# Designing a minibinder for bacterial CutA

The starting design is a 63-residue minibinder with three helices, modelled against a helical face of the bacterial cation tolerance protein CutA.

Target sequence: MKYCCILSTVPGIKRARILAGLLISRRLAACVQILPGLESHYRWRGKKETSKEVLLLIKTQVSNYKRLEKTLLENHPYEVPEIICLPITKGSKAYLDWISKEVTAL

Starting design: QTEEEREKFLDELMDQYLEFLYEFSKKNDPTSEEAIKAYDAMFEFFLELLKAYGFDKFFDEIN

A model of the two together, with the target as the first chain:
């Protein structure tokens, strides 16, 4: 698969906006969609936790994943940040071509 | 200043940082080693500004 959607979560919209701007400016992503209003339920160190979070949907090429992951890890507030790569198996040609154009350096 | 005014000022600082990133990337190869070092330096400067204005704790709060 040439294209992917990367999921990552952050605690608030301001961090999400900064990360989105950084990824776009560095051409590591073509699009970053910010979806507030997540309620995350999980266990952490034996305790039940509930947190409000913001989801980042990051559209890019698979070849950018390693650099994108490094950038997220360096700028992420969490001890164990969520960074998950989902391959895009199908998409409209125009949209996928646009992703390639935006993440390719001139 | 009210909390609304402080929030607006923080948003303006964030917008200025993002605009500076955008303008830098138009004039430079964003994948170069020089650019990567510059992005790191710009981010560290932005964090110091947040700290100087007392926004460092506010920045990661859920809105």

The binder's helix 1 runs along target K14, I18, G21, L22 and S25, and the loop after it meets target R26 and R27. Helix 2 reaches target I18, L22, R26 and N75, while helix 3 and the tail lie against target P11, I13, K14, R15, I18, K52 and P77. All structures and binding outcomes here come from prediction, and none has been measured.

Every mutation is in the binder. Each new design is compared with the working design, the best so far, which at first is the starting design.

## Helix 1 and the flanking contacts

What does Y17F/E61L do? Binder Y17, in helix 1, rests on target I18, and E61, in the tail, only grazes target P11 and G12.

Result: The design is predicted to bind more weakly and has no reliable placement on the target. Phenylalanine keeps the ring but lacks the hydroxyl, while leucine trades a charge for a nonpolar group. Either could be responsible.

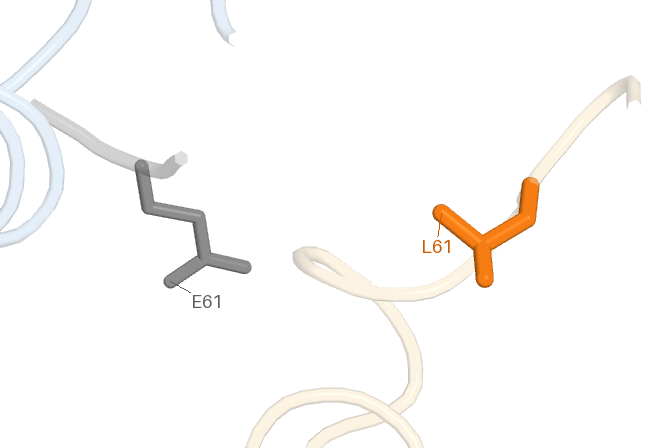
E61L overlaid on the earlier pose, with the old side chain gray and the new one orange; target residues, blue in these close-ups, are too distant to appear here. In every panel, a dashed line is a polar contact in that particular model; the description keeps to bonds found in a majority of the models.

How does L21F/F59Q fare? Binder L21, in helix 1, meets target L22, and F59, in helix 3, lies across target K14, R15 and I18.

Result: The pair is expected to hurt, and the binding mode becomes uncertain. A ring at 21 may crowd target L22, or polar glutamine may be a poor cover for the nonpolar surface under F59.

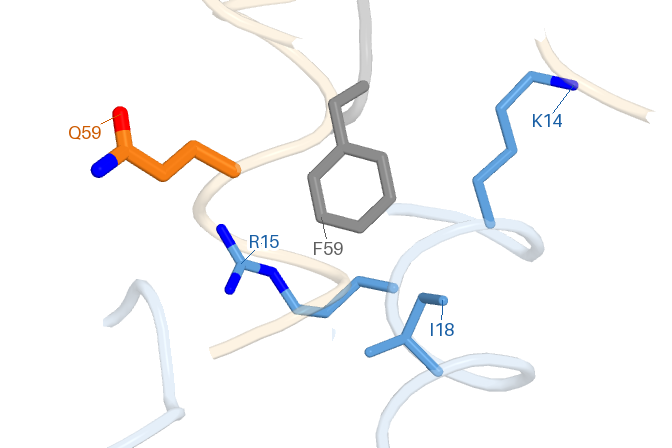
F59Q overlaid on the earlier pose, with target K14, R15 and I18.

What follows from Y22E/P30K? Binder Y22, in helix 1, brushes target S25, and P30, in the following loop, sits against target R26 and R27.

Result: The pair is predicted to be harmless, leaving the score about level, and is not carried forward. The binder adopts a different pose, in which neither new residue keeps a steady hold on the target. The tie therefore says little about how these mutations suit the original pose.

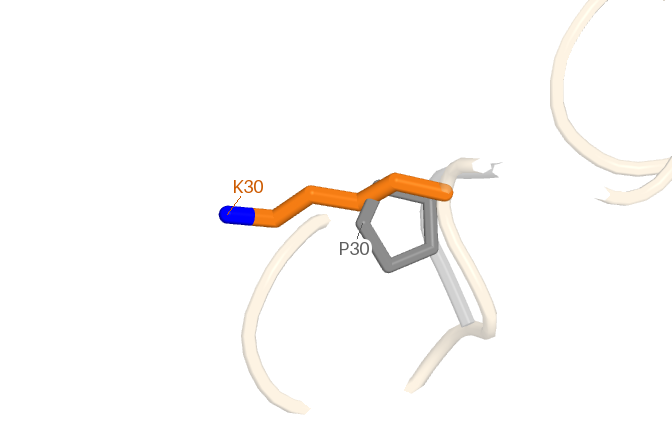
P30K, with the old binder overlaid on the new pose and no target residue near enough to draw.

What about D11P/F59L? Binder D11, in helix 1, forms a salt bridge with target K14, which F59 also touches along with target R15 and I18.

Result: This design is inferior by the score and cannot be placed with confidence. Proline removes the charge and tends to disrupt a helix, and leucine offers less surface than phenylalanine. Both are plausible costs.

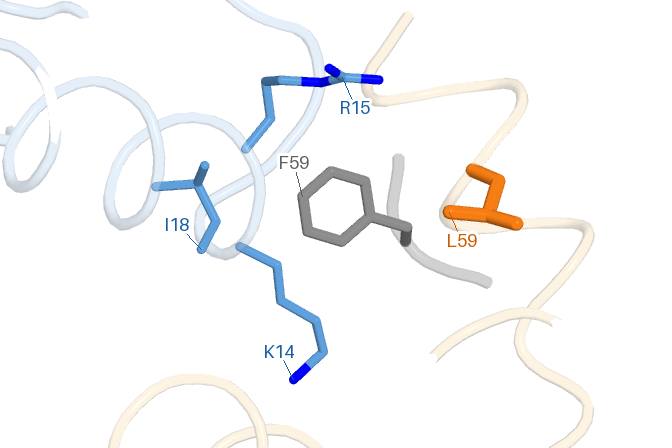
F59L overlaid on the earlier pose, beside target K14, R15 and I18.

## The patch around target I18 and L22

What happens with Y39L alone? Binder Y39, in helix 2, leans on target L22 and R26.

Result: Y39L is predicted to be harmful, and no dependable pose remains. A tyrosine can span a leucine and the long stem of an arginine, and the shorter replacement probably cannot reach across both.

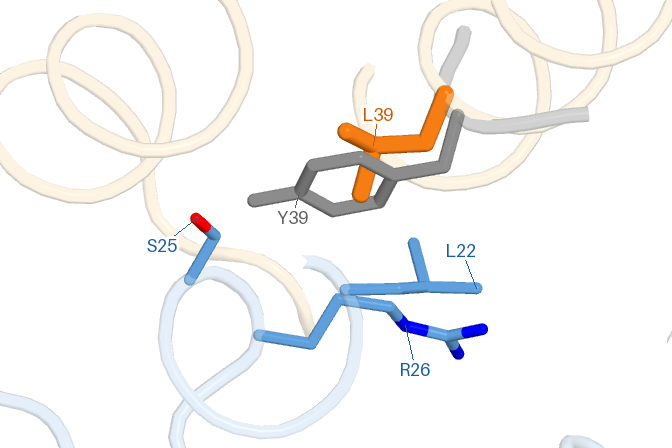
Y39L overlaid on the earlier pose, with target L22, S25 and R26.

How does the interface respond to L18H? Binder L18, in helix 1, fits against target I18 and G21.

Result: The binder is predicted to bind more weakly, with its position in doubt. Glycine has no side chain, so it lets a neighboring helix come close. That shallow spot likely suits leucine better than a rigid ring whose nitrogens need hydrogen-bond partners.

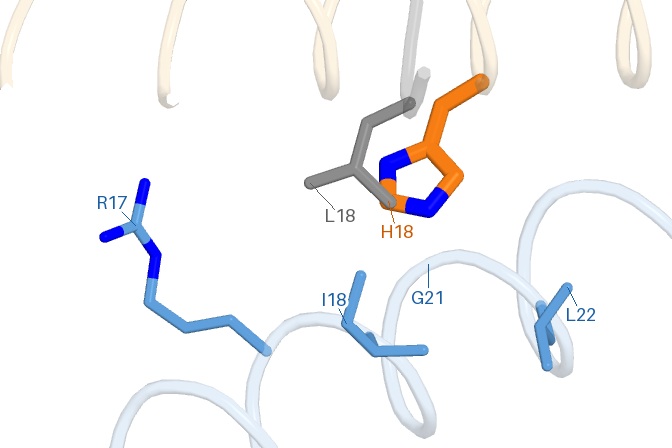
L18H beside target R17, I18, G21 and L22.

What is the effect of M14L/F59L? Binder M14, in helix 1, and F59 both press on target K14 and I18, and F59 also covers target R15.

Result: The combination is expected to hurt and gives no trustworthy complex. Both positions stay hydrophobic, which suggests that shape matters too. Leucine has neither the flexible reach of methionine nor the flat face of phenylalanine, though the two effects cannot be separated here.

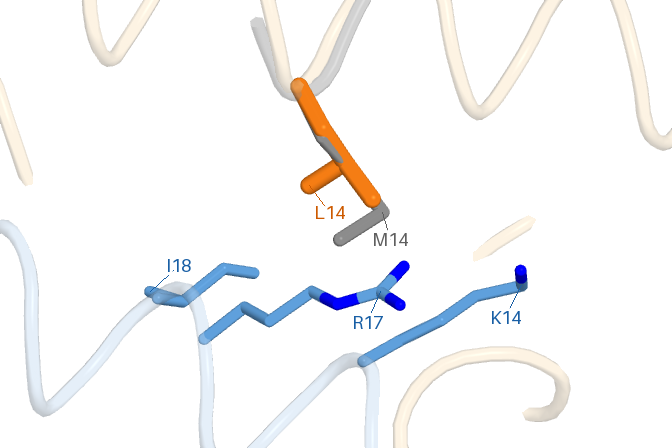
M14L beside target K14, R17 and I18.

What does Y17Q do by itself? The binder's tyrosine is part of the cluster around target I18.

Result: Y17Q is inferior by the score, and the docking becomes unreliable. A flexible amide is probably a poor substitute for an aromatic ring next to an isoleucine.

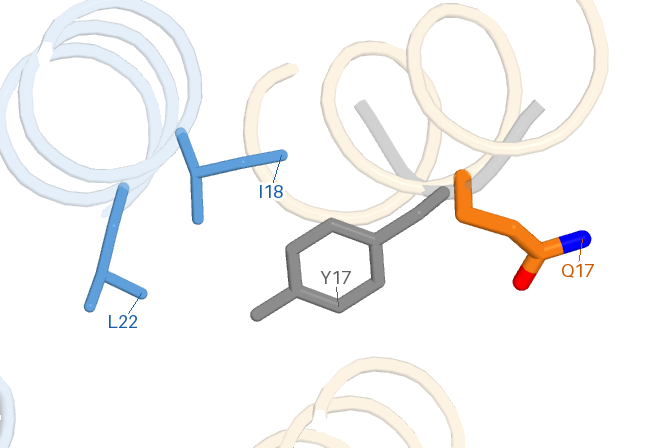
Y17Q overlaid on the earlier pose, with target I18 and L22.

How does E7I/F59Q compare? Binder E7, early in helix 1, makes a salt bridge with target K14, and F59 covers target K14, R15 and I18.

Result: The design is predicted to bind more weakly, without a settled pose. It gives up both a charge partner and an aromatic neighbor of target K14. Two designs containing F59Q have now fallen behind, but each carries a second mutation.

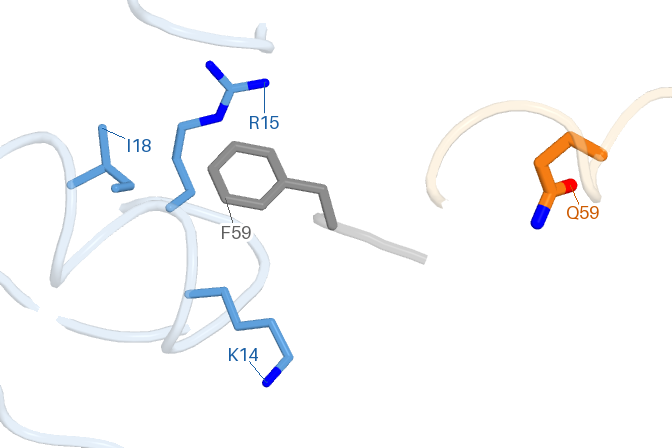
F59Q overlaid on the earlier pose, next to target K14, R15 and I18.

What comes of Y39L/F43T? Both sit in helix 2, where binder Y39 contacts target L22 and R26, and F43 rests on target N75.

Result: Together they are predicted to be harmful, and the binder's placement is unclear. Y39L already does this alone, so the outcome reveals little about F43T beyond its failure to compensate.

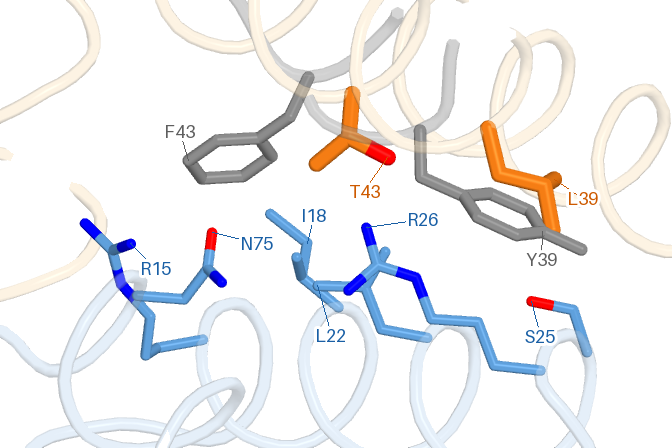
Y39L and F43T with target R15, I18, L22, S25, R26 and N75.

What about F59I alone? The binder's phenylalanine lies over target I18 and the stems of target K14 and R15.

Result: F59I is expected to hurt, and no convincing pose emerges. With the position isolated, hydrophobicity alone appears insufficient. Isoleucine is smaller, branches near the backbone and probably cannot cover the same area.

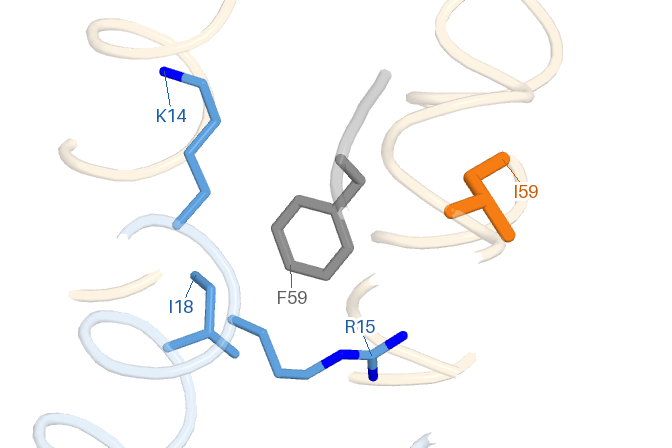
F59I overlaid on the earlier pose, with target K14, R15 and I18.

## The loops and nearby helix positions

How does P30K/F46Y fare? Binder P30 touches target R26 and R27, and F46, in helix 2, touches target I18.

Result: This design is predicted to bind more weakly, and its orientation is uncertain. Lysine would bring positive charge near the target's arginines, and tyrosine would add a hydroxyl to a nonpolar cluster. P30K also appears in the earlier tie, but that different pose neither clears it nor implicates F46Y.

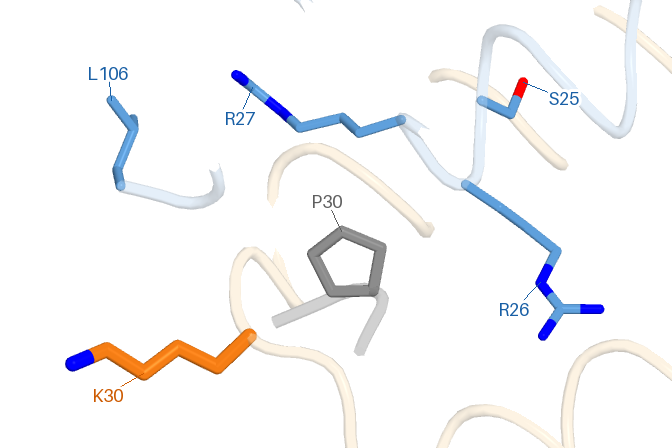
P30K overlaid on the earlier pose, with target S25, R26, R27 and L106.

What does Y17E/I62V do? Binder Y17 contacts target I18, and I62, in the tail, lies along target K52.

Result: The pair is inferior by the score, with no dependable binding mode. Valine is a modest trim, whereas glutamate puts a charge beside a hydrophobic residue. Y17E is the likelier culprit, given the Y17Q outcome, but is not tested alone.

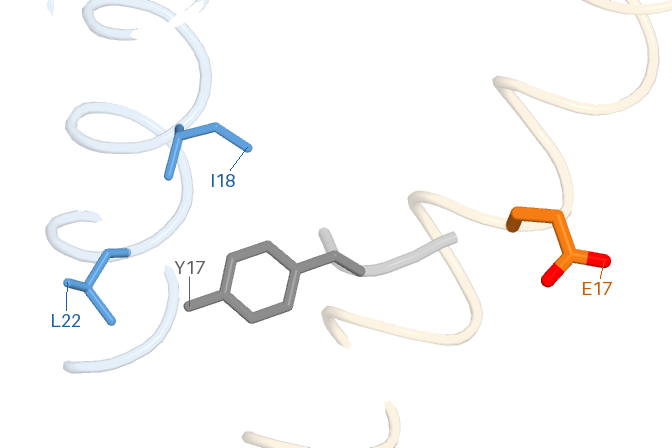
Y17E overlaid on the earlier pose, with target I18 and L22.

What follows from S25Q/F58K? Binder S25, in helix 1, nestles against target S25 and hydrogen-bonds to its backbone. Binder F58, in helix 3, just skims target K14.

Result: These mutations are predicted to be harmful, leaving the pose unresolved. Glutamine may be too long for serine's close hydrogen bond. Lysine could be repelled by target K14, or could weaken the packing of helix 3.

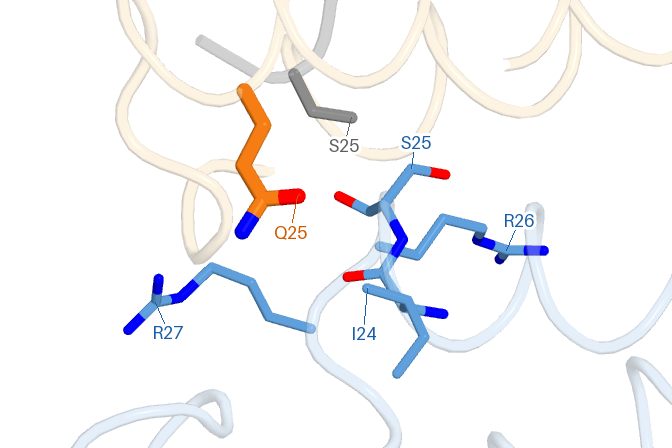
Binder S25Q beside target I24, S25, R26 and R27.

And P30E/D60V? Binder P30 sits on target R26 and R27, while D60, in helix 3, touches target P11 and P77 and forms a salt bridge with target R15.

Result: The design is predicted to bind more weakly and lacks a credible placement. Glutamate might seem a good match for arginines, but the pair sacrifices both proline's rigidity and the charge that pairs with target R15. Either loss may outweigh any new attraction.

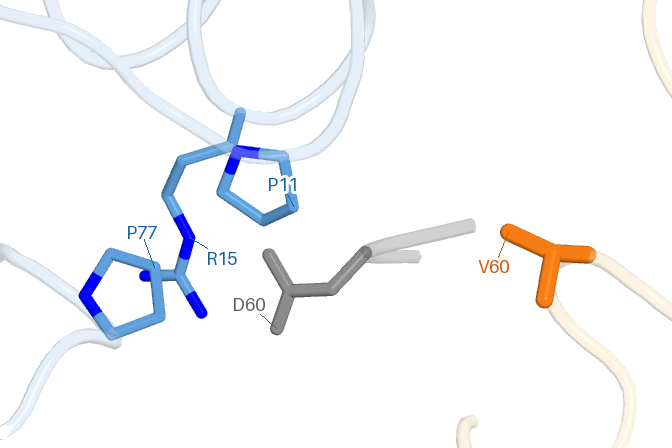
D60V overlaid on the earlier pose, with target P11, R15 and P77.

## Helix 2 and the C-terminal end

What happens with A38V/F43T? In helix 2, binder A38 has no consistent contact with the target, and F43 rests on target N75.

Result: The design is predicted to bind far more tightly and becomes the working design. V38 still makes no lasting target contact, and T43 only brushes target L22 and N75. Elsewhere, binder Y39 gains a hydrogen bond to the backbone of target S25, binder T31 meets target A105, and binder N63 leaves target I13.

A smaller residue at 43 may let helix 2 settle differently, or valine may firm up the binder's own packing. Neither mutation can take the credit alone. F43T gives no such gain alongside Y39L, which fits an important role for the tyrosine.

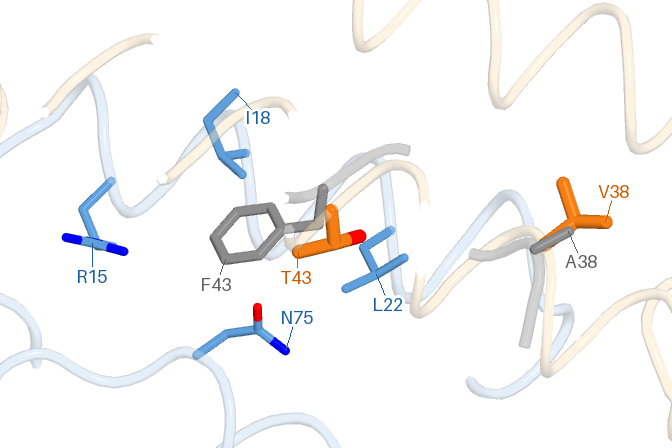
F43T and A38V with target R15, I18, L22 and N75.

What does L47F do on this background? Binder L47, in helix 2, makes only glancing contact with target R15 and N75.

Result: L47F is predicted to be helpful and joins the working design. F47 lies against target R15. The larger ring plausibly closes a gap, and aromatic faces are good partners for arginine.

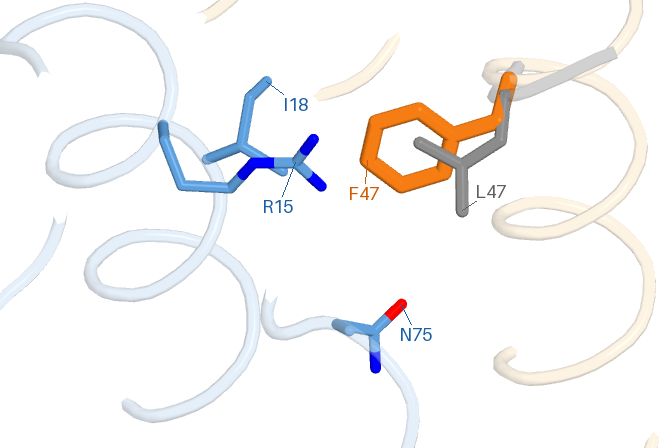
L47F beside target R15, I18 and N75.

How does F59L fare by itself? In the working design, binder F59 still spans target K14, R15 and I18.

Result: F59L is expected to hurt, so the phenylalanine stays. L59 touches target R15 and I18 and makes a backbone-to-backbone hydrogen bond with R15, but no longer packs against target K14. Binder Y17 and L18 also lose their packing on target I18, and F47 loses target R15. The ring at 59 thus seems to set the fit of the surrounding cluster, and the new hydrogen bond does not make up for it.

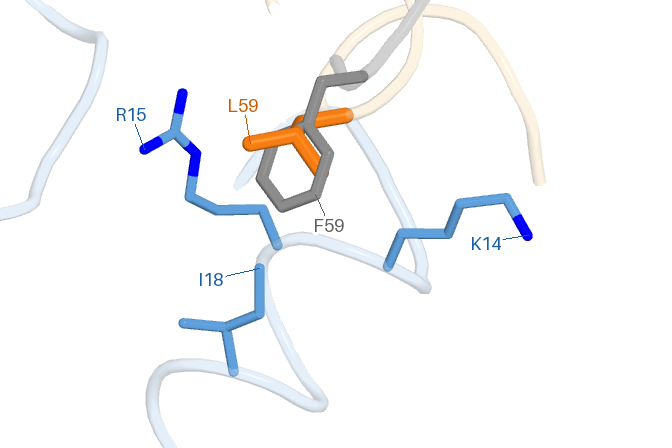
F59L beside target K14, R15 and I18.

What is the effect of F58L/I62N? Binder F58 now has no persistent target contact, and I62 lies along target K52.

Result: The pair is superior by the score and is carried forward. N62 stays against target K52 and adds hydrogen bonds to the backbones of target P11 and K52, while L58 lightly touches target K14. The amide probably anchors the tail by pairing with backbone groups that isoleucine's side chain cannot bond to, although F58L may contribute. Binder F47 loses its packing on target R15, so the gain does not depend on keeping that contact.

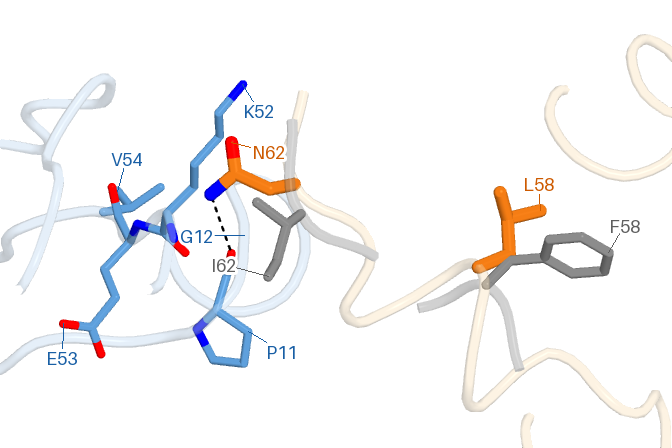
I62N and F58L with target P11, G12, K52, E53 and V54.

## What this target favors

The best design overall carries A38V/F43T/L47F/F58L/I62N. It is predicted to bind far more tightly than the starting design, and its interface is modelled with confidence.

Final design: QTEEEREKFLDELMDQYLEFLYEFSKKNDPTSEEAIKVYDAMTEFFFELLKAYGFDKLFDENN

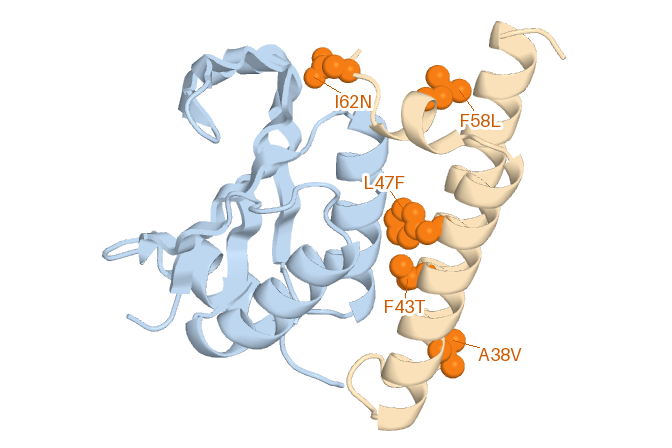
The whole final complex, with the target pale blue, the binder pale orange and the side chains that differ from the start as orange spheres.

The predictions favor a hydrophobic cluster around target I18, built from binder M14, Y17, L18, F46 and F59, with L21 against target L22. Single mutations support aromatic rings at 17 and 59, leucine at 18, and tyrosine at 39, which ends up against target S25 and R26.

Polar contacts frame this cluster. Binder E7 and D11 pair with target K14, and D60 pairs with target R15, while binder S25, Y39 and N62 hydrogen-bond to the target's backbone. Evidence for the acids, the serine and the asparagine comes only from paired mutations.

The predicted gains lie around the cluster's edge: threonine at 43 together with valine at 38, phenylalanine at 47, and asparagine at 62 together with leucine at 58. The predictions argue against polar replacements at 17 and 18, and against trading the rings at 39 and 59 for smaller aliphatic side chains, even though those are hydrophobic too.